# Side-chain substitutions in a minibinder against a bacterial DUF5615 protein

The target is a bacterial DUF5615 domain-containing protein.

Target sequence: MKFLLDANVRHSVGTFLESEGYDVRFLAGTAEHGLSDSDALALATRESRILITNDKDFGQLIFRQKLPHKGVILFRLSEESRASYLGRLKSIVEMYNDRLVDHFVVVTDEHVRFR

Starting minibinder sequence: QKKSSKILKKMYEILKEFGDSLSAEELIELGKIALENPEVQKQAEDKEIREEVSDLKSVIKELEEALENEKAEDDIELLKMELIELIKDVVKAQ

A model of the two together, with the target as the first chain:
């Protein structure tokens, strides 16, 4: 699996995935830092990457605008700590693996919902 | 044809054409009607259908809590979009 880390997601999320052997592209600190949400989604799709974000506006792009994607993980955690994000991420990748591809996945404190 | 199956088909058509114009409260009501439908309960023996029903329940609960706690509009709009798609999937599965 390949990932694109949205600029406003904690960098340690991406470095964790790299430590697990995944190919991760980071938007933060690059020329693509200022990409709009639709352009970030297009980039992830073009490179066959699952987009990781905490920006709820991607729901509009996927459900209403029907934009193509190769997977989106939207975090909606009540606690925005590094430990909370890493703990949920580790669990999800181990449990679902390839099932994360091509889906819009909403991750809350209690649930993982696939569309 | 049982009335319960006709209700699901009508619900699917309403959501397909008008889902985006329904209120959060209206969508919650439709979701609860779908969950109480005998055909939905009967088909929940399939693992995939069971997971969709579980997700539908969780979105309804989360949307109810968001309304009660007066959460931001973008939180409510995301839940509404999820709810529309989940109800459609649950009522379409026959």
């Amino acid at each position: 699996m390949k990932f694109l880390l949205d600029a406003n997601v904690r960098h340690s999320v991406g470095t964790f995935l790299e430590s697990e052997g995944y190919d991760v592209r980071f938007l933060a600190g690059t020329a693509e830092h200022g990409l709009s949400d639709s352009d970030a989604l297009a980039l992830a799709t073009r490179e066959s990457r699952i987009l990781i974000t905490n920006d709820k506006d991607f729901g509009q792009l996927i459900f209403r605008q029907k934009l193509p994607h190769k997977g989106v993980i939207l975090f909606r955690l009540s606690e925005e700590s590094r430990a909370s994000y890493l703990g949920r991420l580790k669990s999800i990748v181990e449990m679902y693996n390839d099932r994360l591809v091509d889906h819009f996945v909403v991750v809350t404190d209690e649930h993982v919902r696939f569309r | 044809q049982k009335k319960s199956s006709k209700i699901l088909k009508k619900m699917y058509e309403i959501l397909k054409e008008f889902g985006d114009s329904l209120s959060a409260e209206e969508l919650i009501e439709l979701g609860k009607i779908a969950l109480e439908n005998p055909e939905v309960q009967k088909q929940a023996e399939d693992k995939e259908i069971r997971e969709e029903v579980s997700d539908l329940k969780s979105v309804i609960k989360e949307l109810e809590e968001a309304l009660e706690n007066e959460k931001a509009e973008d939180d409510i709009e995301l839940l509404k979009m999820e709810l529309i798609e989940l109800i459609k999937d649950v009522v379409k599965a026959q």

All complexes described here are modeled, and the binding outcomes drawn from them are predictions rather than measurements.

## 1. Position 78

Substituting L to K at position 78 plausibly makes the modeled interface far less stable than that of the baseline, the best design so far and initially the starting sequence. In helix 5 of the binder, L78 rests against the target's K56, L74 and R76, whereas the variant cannot be docked reliably. Lysine probably suffers from bringing a positive charge between basic neighbors while removing a hydrophobic contact.

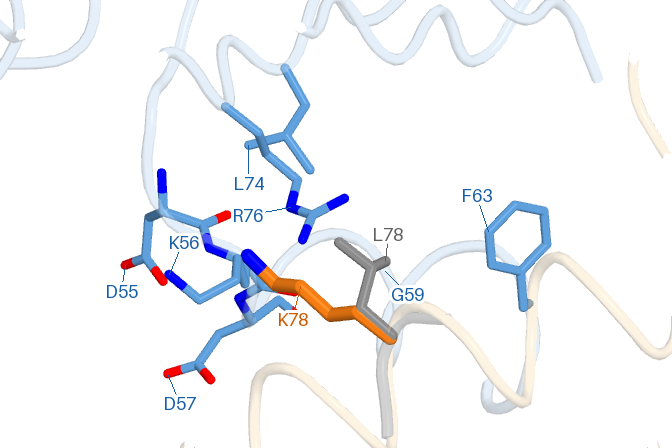
L to K at position 78, overlaid on the earlier pose near target K56, L74 and R76, with the old side chain gray, the new one orange and target residues blue. Each close-up shows one of several predicted models, with close polar atoms joined by dashes; the text goes by what most predictions agree on, which may be fewer bonds.

## 2. Position 79

With L to K at position 79, predicted binding is likely much worse than the baseline's. This helix 5 leucine only grazes the target's R76 and R113, yet its replacement leaves no dependable model of the complex. Repulsion from the arginines, or poorer packing within the binder, could be responsible.

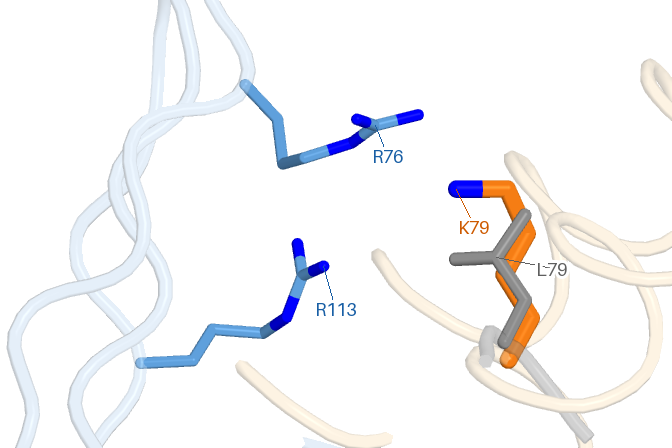
L to K at position 79, beside target R76 and R113.

## 3. Positions 58 and 59

For the binder carrying S to T at position 58 and V to F at position 59, association is predicted to be disfavored relative to the baseline. Both lie in helix 4. T58 gives up the serine's contact with target H111, while F59 keeps the valine's contact with R113 and reaches R115. The salt bridge from binder E51 to target R99 also disappears, suggesting a shifted helix, although neither substitution can be singled out.

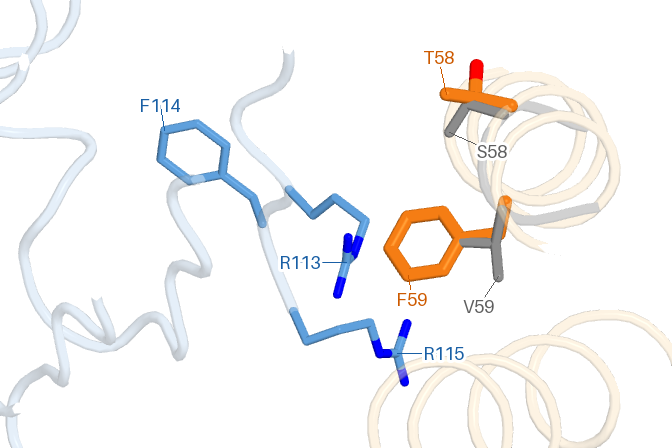
V to F at position 59 and S to T at position 58, with the old binder overlaid on the new pose near target R113, F114 and R115.

## 4. Position 78

The modeled interface after L to G at position 78 is plausibly far less stable, and the binder finds no well-defined placement. Glycine removes the side chain that meets target K56, L74 and R76, and it also tends to destabilize helices. Together with the lysine variant, this suggests that the site needs hydrophobic bulk.

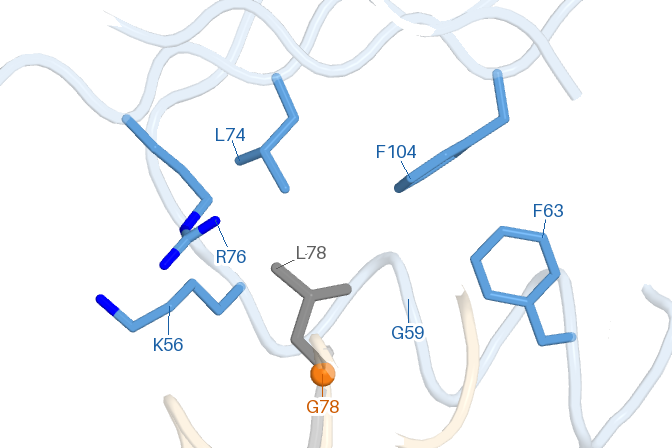
L to G at position 78, overlaid on the earlier pose near target K56, L74 and R76.

## 5. Position 58

S to H at position 58 likely improves on the baseline's predicted binding. Serine merely lies against target H111, whereas histidine keeps that contact and adds a hydrogen bond. Its longer, polar side chain appears well suited to reaching this loop residue. The variant becomes the baseline.

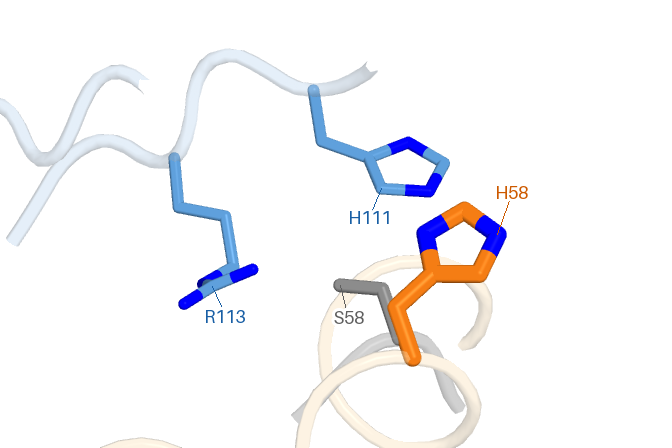
S to H at position 58, beside target H111 and R113.

## 6. Position 86

With L to D at position 86, association is predicted to be strongly disfavored. In helix 5, L86 lies along target R115, but the aspartate variant yields no trustworthy complex. Although an acid might seem a natural partner for arginine, this position apparently depends on nonpolar contact, and aspartate is also a poor helix former.

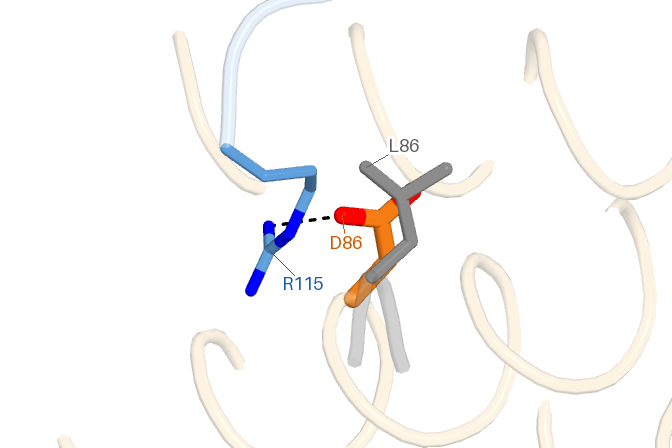
L to D at position 86, beside target R115.

## 7. Position 78

After L to F at position 78, the modeled interface is plausibly more stable. Phenylalanine retains the leucine's contacts with target K56, L74 and R76 and extends to G59, F63, F104 and V106. The ring seems to fill a largely hydrophobic pocket that leucine only partly occupies, outweighing losses such as the salt bridge from binder E77 to target R64. F78 is carried forward.

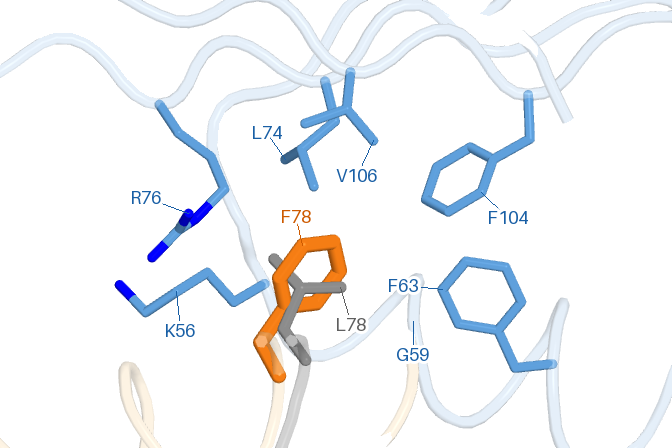
L to F at position 78, among target K56, G59, F63, L74, R76, F104 and V106.

## 8. Position 75

Predicted binding with D to E at position 75 is likely about equal to the baseline's. In helix 5, D75 forms salt bridges with target K56 and R76, while the longer glutamate holds only R76. Retaining a negative charge beside this basic patch may be sufficient. The baseline keeps D75.

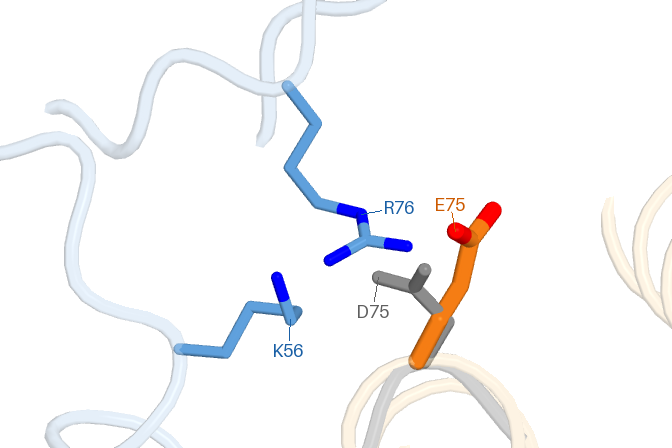
D to E at position 75, beside target K56 and R76.

## 9. Positions 47 and 86

For the binder carrying K to P at position 47 and L to I at position 86, predicted association is favored over the baseline. Position 47, in helix 4, has no lasting contact with the target in either form, and I86 preserves the nonpolar contact with target R115. Binder E52 gains a salt bridge to that arginine, while E85 loses a backbone hydrogen bond to it. A small repositioning of helix 4 is conceivable, but the credit cannot be divided. Both substitutions enter the baseline.

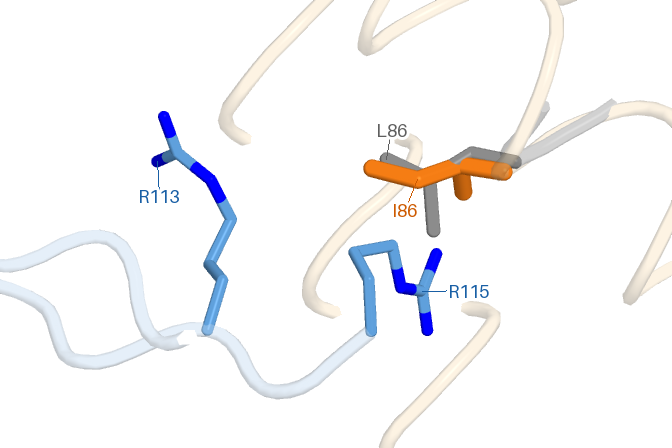
L to I at position 86, beside target R113 and R115.

## 10. Position 27

The modeled interface after L to M at position 27 is plausibly as stable as before. Neither residue engages the target from this site in helix 2, and minor contact shifts around binder D75, F78 and M81 have no evident net effect. The substitution is not retained.

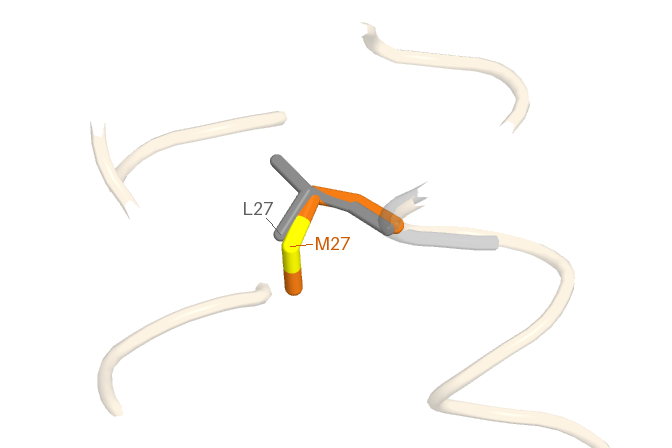
L to M at position 27, with no target residue near enough to show.

## 11. Positions 82 and 86

Combining E to F at position 82 with I to Y at position 86 likely leaves predicted binding far worse than the baseline's. In helix 5, F82 trades a salt bridge with target R113 for contact with F63, F104, V106 and R113. Y86 still meets target R115, adding contact with R113 and a hydrogen bond to the F114 backbone. These gains may fail to repay the loss of charge pairing, which extends to the bridge between binder E52 and target R115.

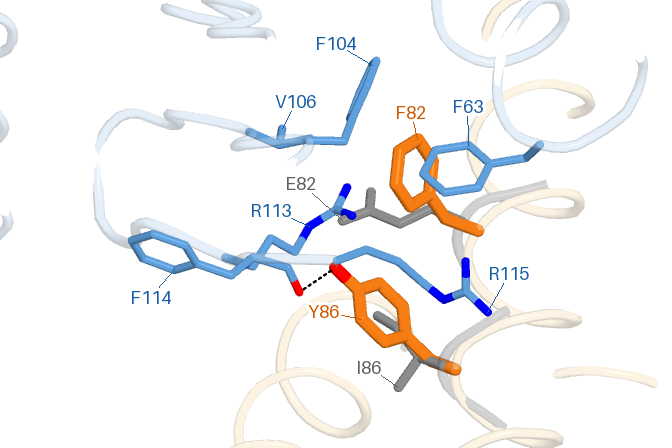
E to F at position 82 and I to Y at position 86, near target F63, F104, V106, R113, F114 and R115.

## 12. Position 84

With I to L at position 84, predicted association is on par with the baseline. The helix 5 isoleucine only brushes target R64, and leucine makes no persistent contact. Binder E85 loses its salt bridge to R64 and binder K88 approaches the like-charged target K66, both without apparent cost. I84 stays.

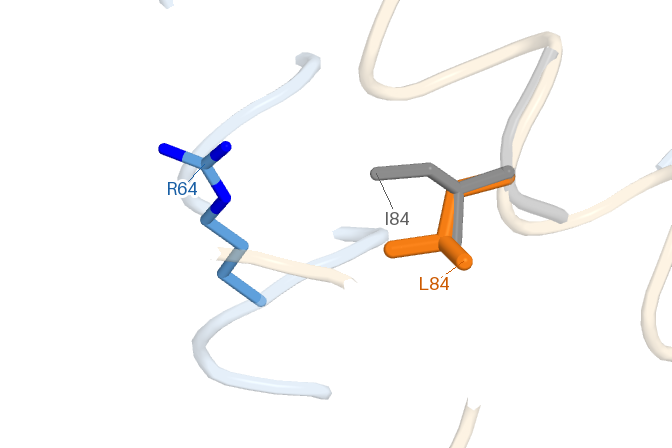
I to L at position 84, near target R64.

## 13. Positions 58 and 59

After H to S at position 58 and V to D at position 59, the modeled interface is plausibly far less stable. No reliable pose remains to replace the one in which H58 bonds to target H111 and V59 rests on R113. Because the starting design docks with serine at 58, suspicion falls mainly on D59, which puts a charge in place of a nonpolar contact. That substitution is not tested alone, however.

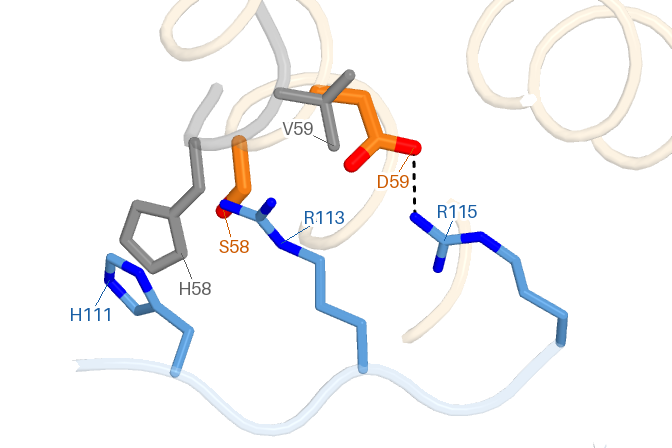
V to D at position 59 and H to S at position 58, near target H111, R113 and R115.

## 14. Position 85

E to D at position 85 likely matches the baseline in predicted binding. The shorter acid in helix 5 stays against target F63 and switches its salt bridge from R64 to R115. With an arginine available in either direction, one pairing seems to compensate for the other. The baseline keeps E85.

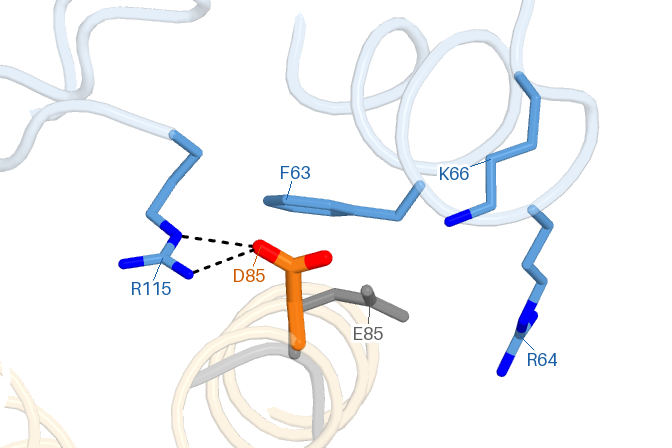
E to D at position 85, among target F63, R64, K66 and R115.

## 15. Positions 59 and 82

For the binder carrying V to I at position 59 and E to L at position 82, association is predicted to be heavily disfavored. I59 makes only marginal contact with target R113, and L82 meets V106 instead of forming a salt bridge to R113. Binder D55 also loses contact with that arginine. The combined loosening around R113 is a reasonable explanation.

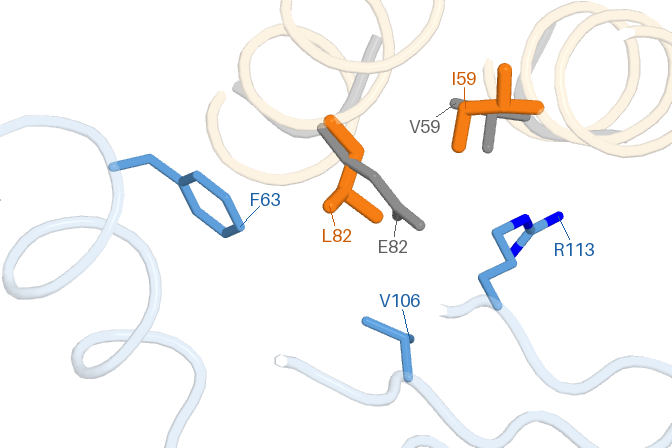
E to L at position 82 and V to I at position 59, near target F63, V106 and R113.

## 16. Positions 62 and 78

The modeled interface after E to Q at position 62 and F to Y at position 78 is plausibly far less stable. In helix 4, Q62 reduces a salt bridge with target R113 to a hydrogen bond. Y78 keeps target K56, L74 and R76 but loses G59, F63, F104 and V106, perhaps because its hydroxyl is poorly accommodated in the pocket. Binder H58 also loses its hydrogen bond to target H111.

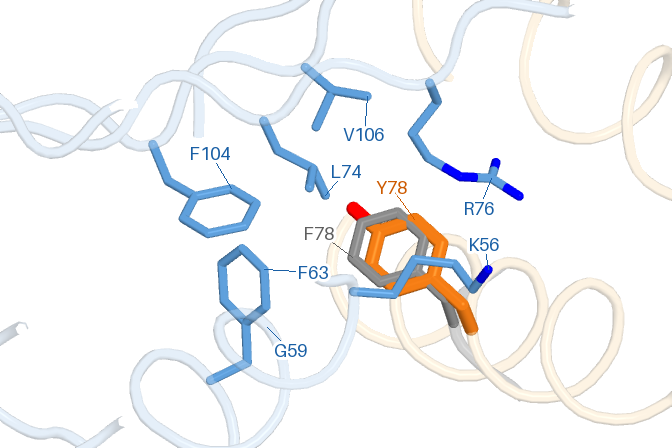
F to Y at position 78, among target K56, F63, L74, R76, F104 and V106.

## 17. Positions 58 and 78

With H to L at position 58 and F to Y at position 78, predicted binding is likely worse than the baseline's. Leucine touches target H111 but cannot hydrogen-bond to it, and tyrosine again reaches only K56, L74 and R76. The repeated withdrawal from the pocket argues against tyrosine, though either substitution could contribute. The steeper decline in the preceding variant hints that the charge of binder E62 also matters.

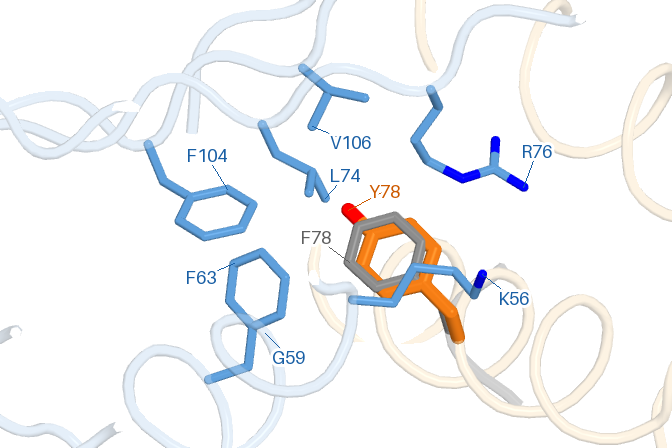
F to Y at position 78, shown with target K56, G59, F63, L74, R76, F104 and V106.

## 18. Positions 78 and 84

For the binder carrying F to L at position 78 and I to L at position 84, predicted association is disfavored relative to the baseline. L78 relinquishes target G59, F63, F104 and V106, while L84 again loses the faint contact with R64. Since the substitution at 84 is neutral alone, the decline most likely reflects removal of the aromatic ring.

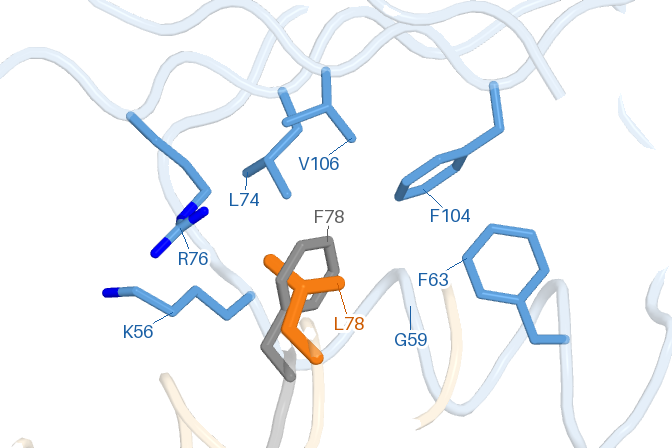
F to L at position 78, among target K56, G59, F63, L74, R76, F104 and V106.

## 19. Positions 82 and 89

After E to Q at position 82 and D to Y at position 89, the modeled interface is plausibly far less stable. These helix 5 acids form salt bridges with target R113 and R115, respectively, and their neutral replacements only skim the surface. Every variant lacking E82 fares much worse, which points to the value of its charge, although each also carries a second substitution.

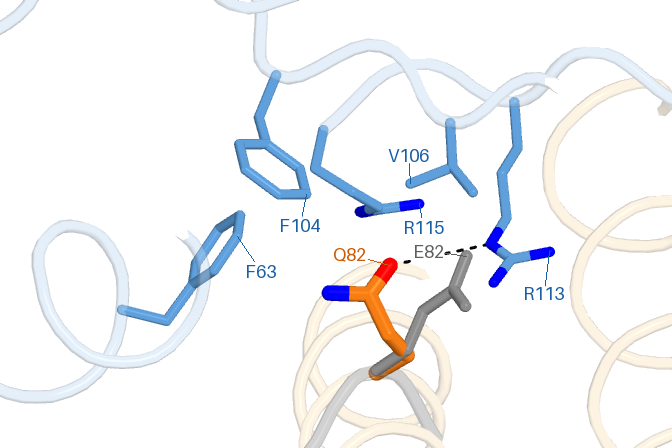
E to Q at position 82, near target F63, F104, V106, R113 and R115.

## The resulting design and the target's preferences

The best design overall is variant 9, which combines P47, H58, F78 and I86. Its interface is modeled with confidence, and its predicted binding is far better than that of the starting design.

Final sequence: QKKSSKILKKMYEILKEFGDSLSAEELIELGKIALENPEVQKQAEDPEIREEVSDLKHVIKELEEALENEKAEDDIEFLKMELIEIIKDVVKAQ

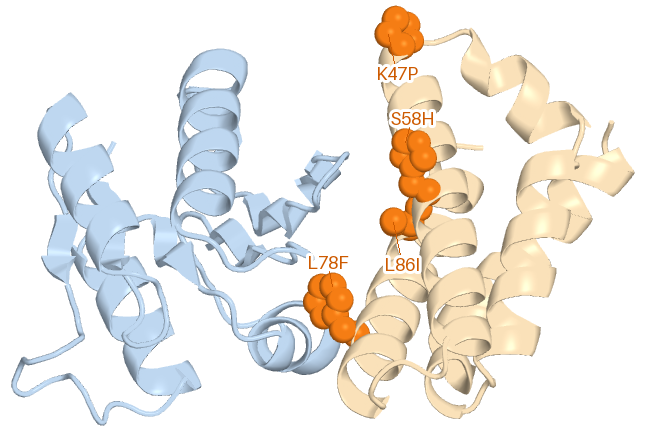
The final complex, with the target pale blue, the binder pale orange and the side chains that differ from the start as orange spheres.

The predictions favor a binder that uses helices 4 and 5 to fill a hydrophobic pocket and surround it with acids. Phenylalanine is the preferred residue at position 78, reaching target F63, L74, F104 and V106, with binder M81 alongside on target G59, Q60 and R64. Histidine at 58 supplies a hydrogen bond to target H111. Nonpolar V59, L79 and I86 lie against the target's R113, R76 and R115, respectively.

Among the binder's acids, E62 and E82 pair with target R113; E52, D55 and D89 with R115; D74 and D75 with K56, and D75 also with R76; D20 and E85 with R64; and E51 with R99. Either acid serves at 75 and 85, and the conservative substitutions at 27 and 84 make little difference.

The models argue against lysine at 78 or 79, glycine or tyrosine at 78, and aspartate at 86 and probably 59. They also discourage neutralizing the acids facing R113 and R115, although that evidence comes from paired substitutions. This basic surface appears to need both charge pairing and nonpolar contact, each at its own positions.